Sixteen substitutions in a minibinder against VapC

The most distinctive residue at this site is a methionine, set on a helix of the target between an aspartate and a cluster of hydrophobic side chains. The target is the bacterial ribonuclease VapC, and the binder is a 93-residue helical miniprotein. All structures and outcomes here are computed rather than measured, with each change judged by how a model rates the predicted interface.

Target sequence: MNKAVLDTDTLSAIMRQDTSAVENVRIYLTFHSRLTISIFTRYEILRGLAAKNATSQHAKFNDMCQSLDILPMTDDVIIRAASIYGELHKRGQLIGDADILIAATCLEQGYEIVTNNTSHFVRIEGLTVHNWLTS

Starting binder: SFRESIRKAMIVAVFLGRVKLFNDDDGDNDGVTSLAVKALGSPPSSSIASRLAALVKSVGSELKRLHEAGDKSESFEEIVEKFVDIEVADDND

Structure prediction before any mutation:
């Protein structure tokens, strides 16, 4: 099983203890020592917890992040994201900025993607797409 | 190997234990033991299950201590290997 980045919805499903998502975590962690997310996913979860004043969950999420591999949003990622945006725009196949940024992170650092929004990510050339919520 | 099985079970249980804590306050007790046993794939002796649960708790506590101290001298993987080595060395095979 190759290295993969989880999108925000997939991590959220794991955090809700979705049965299919958790079983895929068990399998993935027999091959790799940590789950991987983008720093953008960390922002999206933190922002949602802040909006709810979920202080206890915020502290516990930060504890969980100590055992995650969190990929940075480097300039090389931004340049690639802009290129992906341009290609999709020309084809009339634009997807949201969050998805483009996460996809660019995967491509720059040699990761596959795990998402339930497979129809969006299959538009991006060179990206292998998995879904942990359909089993 | 036995060491590799313990390492994998611990890695799974450390992460999923943190997920349980996110959802409730008591993920370090019976929940951690259950996660560790399930990660082994076949039921271990109660002694091995208890040792694995204690190992998972120790790794989790060390990660938190190092984070609070701002100590980045060891990677996650280095910390895991250290605690697995201690546990395997204590096993009287």
């Amino acid at each position: 099983m190759n290295k993969a980045v989880l999108d925000t919805d997939t991590l959220s499903a794991i955090m809700r203890q979705d049965t299919s998502a958790v079983e895929n975590v068990r399998i993935y962690l027999t091959f790799h020592s940590r789950l991987t997310i983008s720093i953008f996913t960390r922002y999206e979860i933190l922002r949602g917890l802040a909006a709810k004043n979920a202080t206890s969950q915020h502290a516990k999420f930060n504890d969980m992040c100590q055992s995650l591999d969190i990929l940075p949003m480097t300039d090389d990622v931004i340049i690639r994201a802009a290129s992906i945006y341009g290609e999709l725009h020309k084809r009339g196949q634009l997807i949201g900025d969050a998805d483009i940024l996460i996809a660019a992170t995967c491509l720059e650092q040699g990761y596959e993607i795990v998402t339930n929004n497979t129809s969006h990510f299959v538009r991006i050339e060179g990206l292998t797409v998995h879904n942990w919520l359909t089993s | 190997s036995f060491r590799e099985s313990i390492r994998k079970a611990m890695i799974v249980a450390v992460f999923l234990g943190r997920v349980k804590l996110f959802n409730d306050d008591d993920g370090d007790n019976d929940g951690v033991t259950s996660l560790a046993v399930k990660a082994l794939g076949s039921p271990p002796s109660s002694s091995i299950a208890s040792r694995l649960a204690a190992l998972v708790k120790s790794v989790g506590s060390e990660l938190k201590r190092l984070h609070e101290a701002g100590d980045k001298s060891e990677s996650f993987e280095e910390i895991v290997e250290k605690f697995v080595d201690i546990e395997v060395a204590d096993d009287n095979d």

That methionine is the target's M64. The binder lays its first helix across the site, reaching M64 with F15, R18, V19 and F22, while its later helices touch the target around R26, R34 and Q66. Each candidate makes one substitution in the incumbent, the best design so far, and is compared with it. The starting binder is the first incumbent.

L16K ranks far worse. The binder's L16 rests against the target's V22 and R26, and with lysine there the model cannot place the binder reliably. Leucine suits both a valine and the aliphatic stem of an arginine. Lysine would bring a positive charge close to R26, which is a likely reason for the drop.

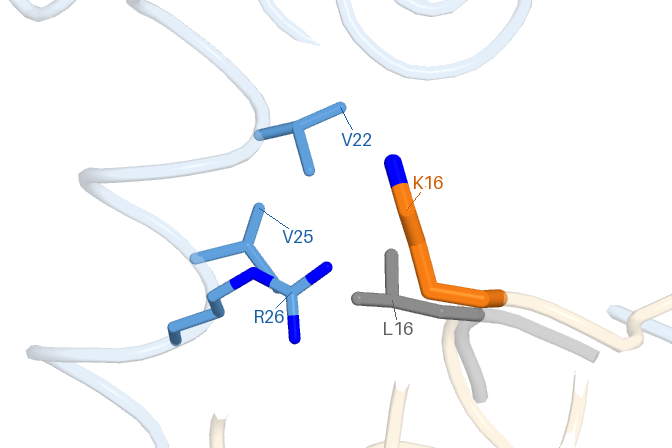
L16K laid onto the earlier pose, with the old side chain in gray, the new one in orange and the target's V22, V25 and R26 in blue. These views use one predicted model apiece and draw its polar contacts as dashes; the description keeps to bonds found in a majority of the models.

R18K also ranks far worse. In the first helix, the binder's R18 lies against the target's D63 and M64 and hydrogen bonds to the D63 backbone. Lysine keeps that bond and adds a salt bridge to D63 and a hydrogen bond to the target's S67, but gives up the packing. Nearby, the binder's F15, L16 and V19 lose touch with the target's I14, R26 and M64, respectively. The extra polar contacts apparently do not make up for a looser helix.

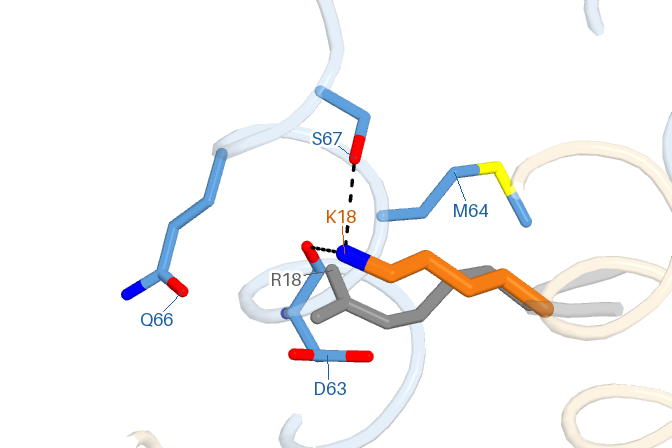
R18K beside the target's D63, M64, Q66 and S67.

With F22H, the ranking is far worse. The binder's F22, near the end of the first helix, sits in a pocket formed by the target's M15, L49, Q57, K60, F61 and M64. The histidine version has no dependable docked structure. Histidine is aromatic too, but it is smaller and its ring nitrogens need polar partners, so it is probably a poor match for this largely hydrophobic lining.

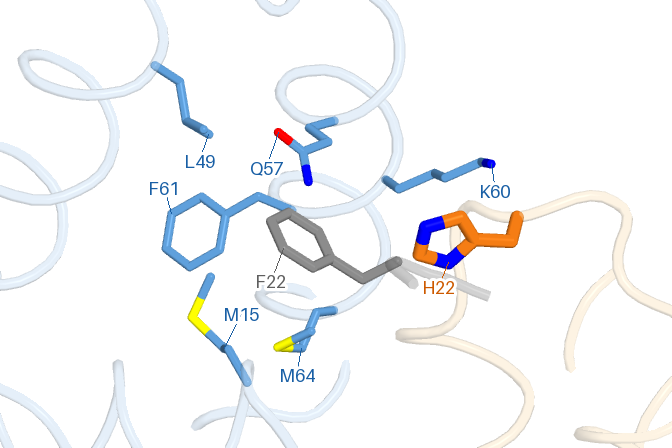
F22H laid onto the earlier pose, among the target's M15, L49, Q57, K60, F61 and M64.

I11Y leaves the ranking about where it was, and the incumbent stays. The binder's I11 touches the target's L29 and S33. Tyrosine keeps only S33, and the binder's F76 loses its own contact with that serine. A large ring fits at no clear cost, which suggests there is spare room at this end of the interface.

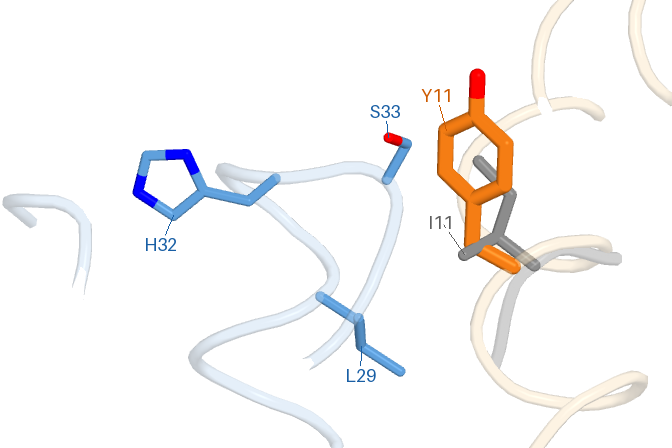
I11Y near the target's L29, H32 and S33.

The L63E candidate ranks far worse. The binder's L63, in the third helix, only grazes the target's Q66, and glutamate likewise just brushes the target's S67. The larger changes are elsewhere. The binder's K8 and R18 gain hydrogen bonds, to the target's T30 backbone and S67, but R18 stops packing against the target's D63 and M64, and the binder's V19 also leaves M64. The leucine may help support the binder's own fold, although its slight contact with the target cannot explain the result.

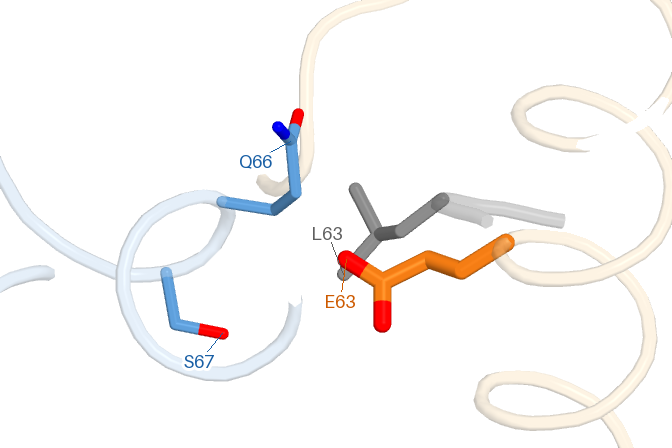
L63E next to the target's Q66 and S67.

F15M comes out far worse. The binder's F15, in the middle of the first helix, occupies a hydrophobic hollow made by the target's I14, V25, L35, M64 and L68. With methionine, the predicted complex is too uncertain to read contacts from. Methionine is nonpolar, but a flexible chain presumably cannot fill the space as a broad, rigid ring does.

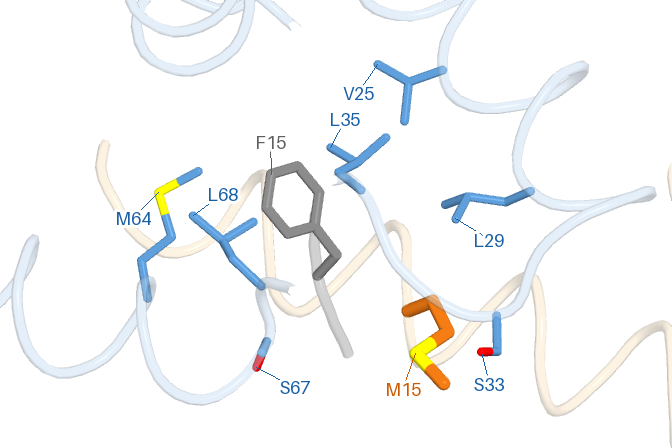
F15M with the target's V25, L29, L35, M64 and L68 among the residues around it.

Changing the binder's asparagine to aspartate, N23D, ranks far worse. N23 closes the first helix and hydrogen bonds to the backbone of the target's M15, and the aspartate version yields no trustworthy binding mode. The two side chains are nearly the same shape, but only asparagine can donate a hydrogen bond. If the partner is the backbone carbonyl, as seems likely, aspartate puts a negative charge against an oxygen it cannot bond to.

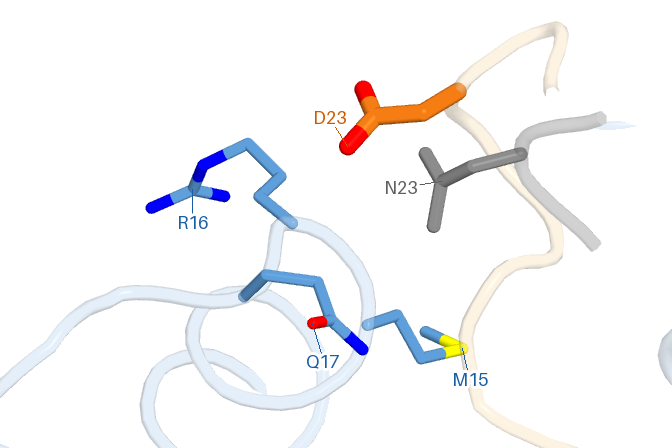
N23D by the target's M15, R16 and Q17.

F15D ranks far worse than the incumbent. The model again finds no secure placement once the binder's ring is gone from between the target's I14, V25, L35, M64 and L68. Aspartate would leave much of that hollow empty and bury a charge among nonpolar side chains, and either could account for the loss.

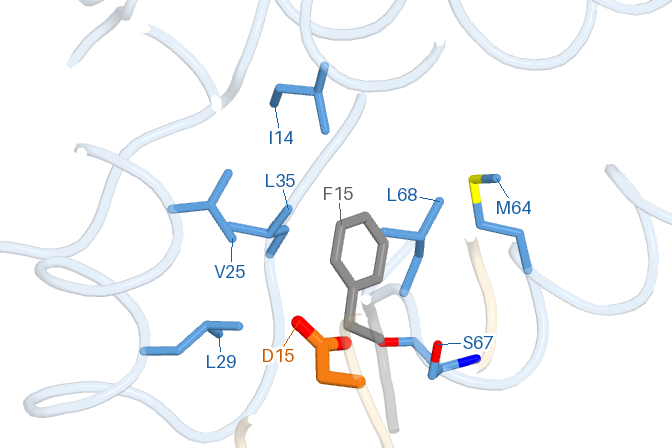
F15D laid onto the earlier pose, facing the target's I14, V25, L29, L35, M64 and L68.

For F15L the ranking is likewise far worse, and the docking is again uncertain. Leucine is hydrophobic and favors helices, but it is shorter than phenylalanine and has no flat face. Taken with methionine and aspartate, this suggests that the hollow beside the target's M64 needs the ring's size and shape as well as its nonpolar character.

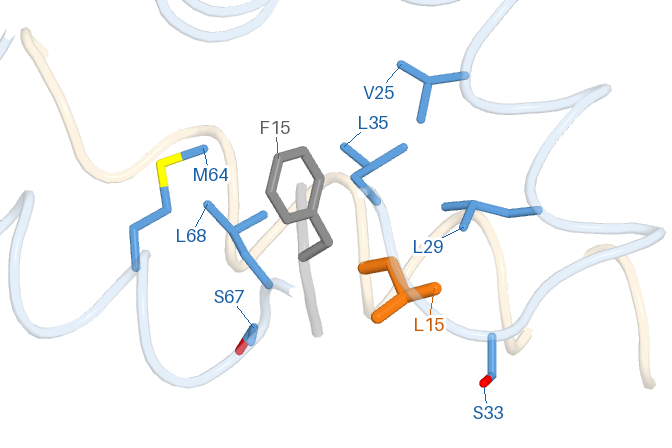
F15L close to the target's V25, L29, L35, M64 and L68.

I11E ranks far worse. In place of the binder isoleucine's contacts with the target's L29 and S33, there is no reliable interface to inspect. Since tyrosine was tolerated here, size is an unlikely culprit. A carboxylate next to the target's L29, partly shielded from water, is the more plausible one.

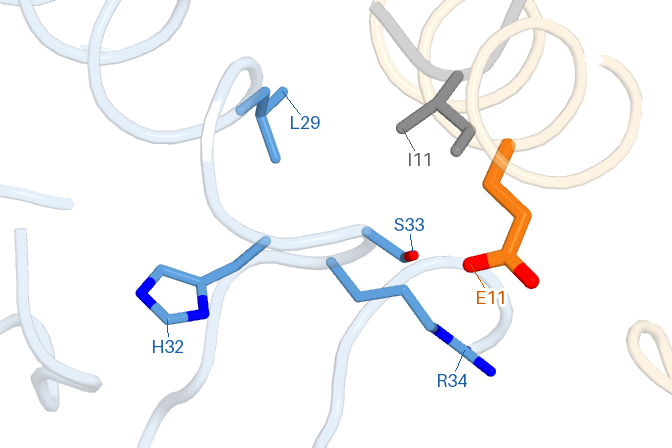
I11E alongside the target's L29, H32, S33 and R34.

D25S ranks far better and becomes the incumbent. The binder's D25, in the loop after the first helix, has no consistent contact with the target, and serine only skims the target's Q17. Elsewhere, the binder's F15 gains the target's L29, R18 hydrogen bonds to the target's S67, and L21 settles against the target's K60. In exchange, F15 loses the target's M64, the binder's L16 loses the target's R26, and the salt bridge from the binder's K64 to the target's D63 goes. This mixed trade does not explain so large a gain. The loop is crowded with aspartates, so removing one may ease repulsion and help the end of the helix sit well.

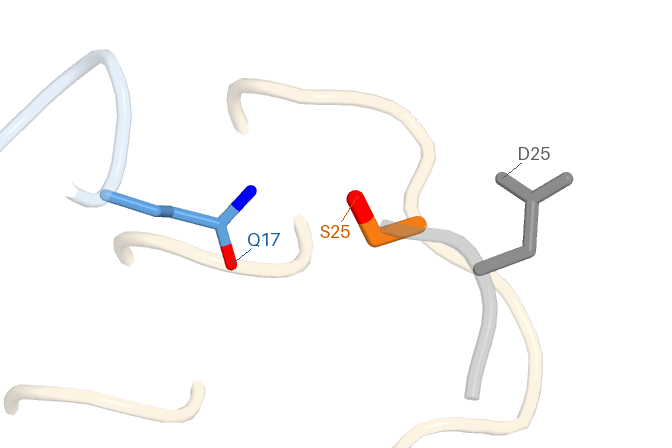
D25S near the target's Q17, with the old binder laid onto the new pose.

G17A, added to D25S, ranks better and is carried forward. Neither glycine nor alanine at this position in the binder's first helix makes a lasting contact with the target. The binder's N23 now leans on the target's Q17, while its V19 loses the target's M64. Alanine favors a helix much more than glycine does, so the likeliest explanation is a steadier backbone under the side chains that do the binding.

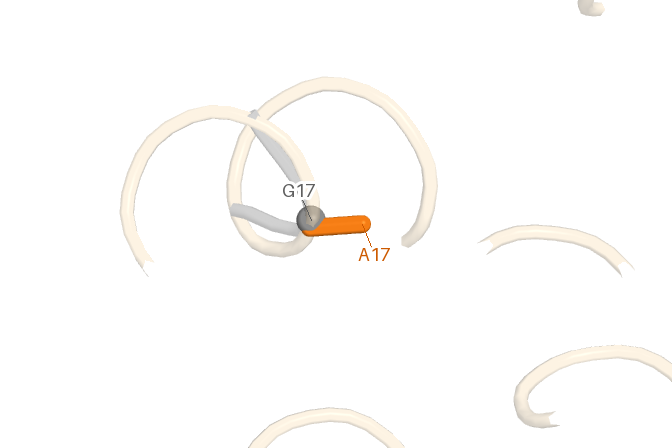
G17A, with no target residue near enough to be drawn.

L35I makes no real difference to the ranking and is not kept. The binder's L35, in the second helix, lies against the target's R26, and so does isoleucine. The binder's F15 loses the target's L29 and L68, and its N23 loses the target's Q17, at no evident cost. Either branched hydrocarbon seems adequate against the arginine.

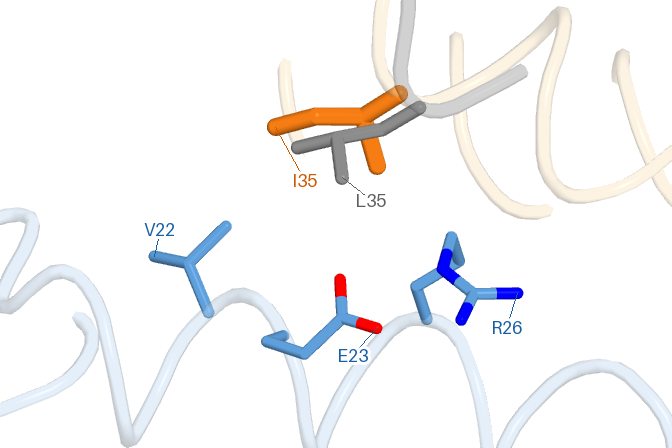
L35I opposite the target's V22, E23 and R26.

I11T ranks level with the incumbent, which stays. Threonine holds the contact with the target's L29 and drops S33, the reverse of tyrosine, while the binder's F15 picks up the target's S67. Both a small and a large neutral residue have now been tolerated at this binder position, which supports charge as the trouble with glutamate.

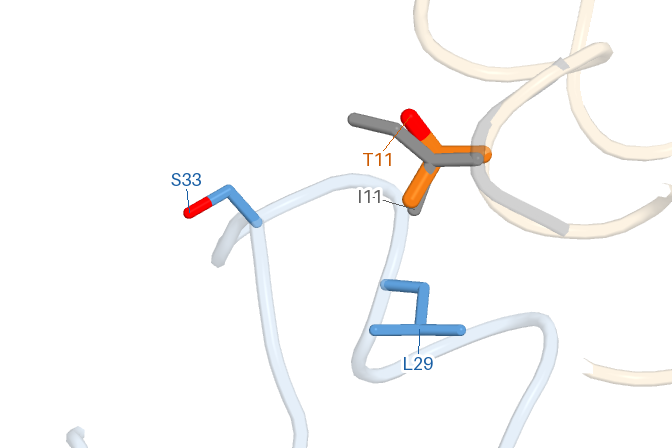
I11T with the target's L29 and S33.

With D24N the ranking is essentially unchanged, so the incumbent stands. The binder's D24, at the start of the loop, forms a salt bridge with the target's K60. Asparagine replaces it with a hydrogen bond to the same lysine, and the binder's N23 loses its contact with the target's Q17. A neutral partner for K60 appears to be enough. It also shows that removing a negative charge from this loop does not always help, so the gain from D25S probably owes something to that position or to serine itself.

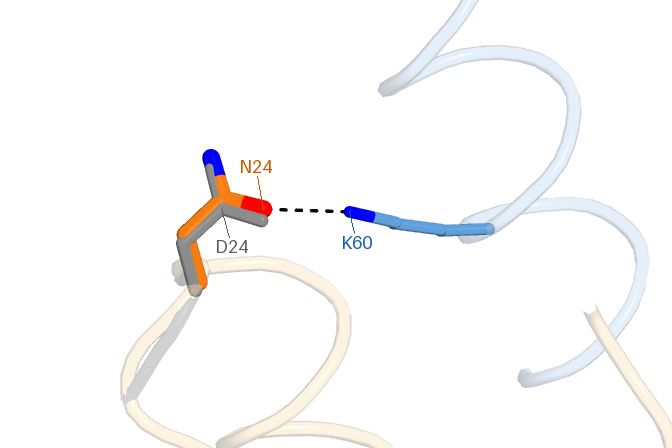
D24N and the target's K60.

R18W ranks far worse. Tryptophan keeps the binder arginine's packing against the target's D63 and M64 and its hydrogen bond to S67, but loses the bond to the D63 backbone along with the positive charge. The binder's L21 gains a backbone hydrogen bond to the target's K60, while the binder's K20 and N23 lose a hydrogen bond and a packing contact with the target's Q17. Lysine kept the backbone bond without the packing, and tryptophan does the opposite, so arginine may be favored because it supplies both.

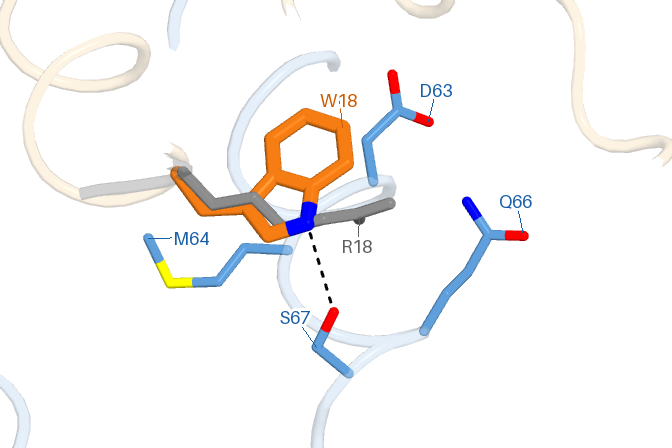
R18W against the target's D63, M64, Q66 and S67.

The best design overall is G17A+D25S, which ranks far better than the starting binder and has a confidently predicted interface.

Final binder: SFRESIRKAMIVAVFLARVKLFNDSDGDNDGVTSLAVKALGSPPSSSIASRLAALVKSVGSELKRLHEAGDKSESFEEIVEKFVDIEVADDND

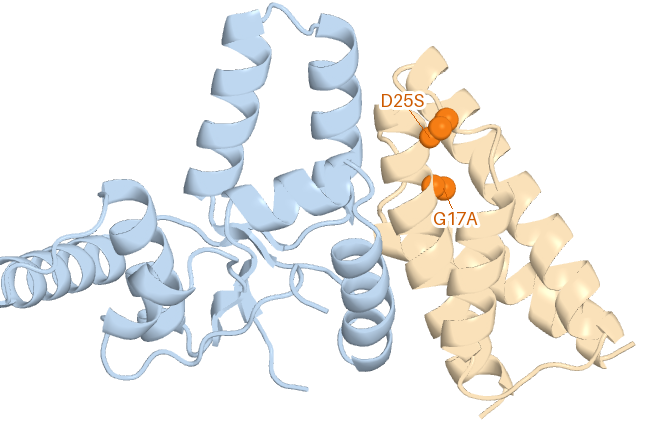
The whole final complex, with the target in pale blue, the binder in pale orange and the side chains changed by G17A+D25S as orange spheres.

For this target, the predictions favor a binder helix anchored by two phenylalanines: F15 in the hollow lined by the target's I14, V25, L29, L35, M64 and L68, and F22 among the target's M15, Q57, K60, F61 and M64. Around those, they favor leucine at binder position 16 against the target's V22, arginine at 18 to both cover and hydrogen bond to the target's D63, and asparagine at 23 for the backbone of the target's M15. There is more freedom at the binder's edges, where position 11 accepts isoleucine, tyrosine or threonine, position 35 leucine or isoleucine, and position 24 aspartate or asparagine.

The predictions go against smaller or more polar replacements for either ring, lysine at binder position 16, lysine or tryptophan at 18, and an acidic side chain at 11, 15, 23 or 63. Both gains come from binder positions with little or no target contact, alanine at 17 and serine at 25, so the favored approach is to keep the anchoring side chains and refine the helix and loop that present them.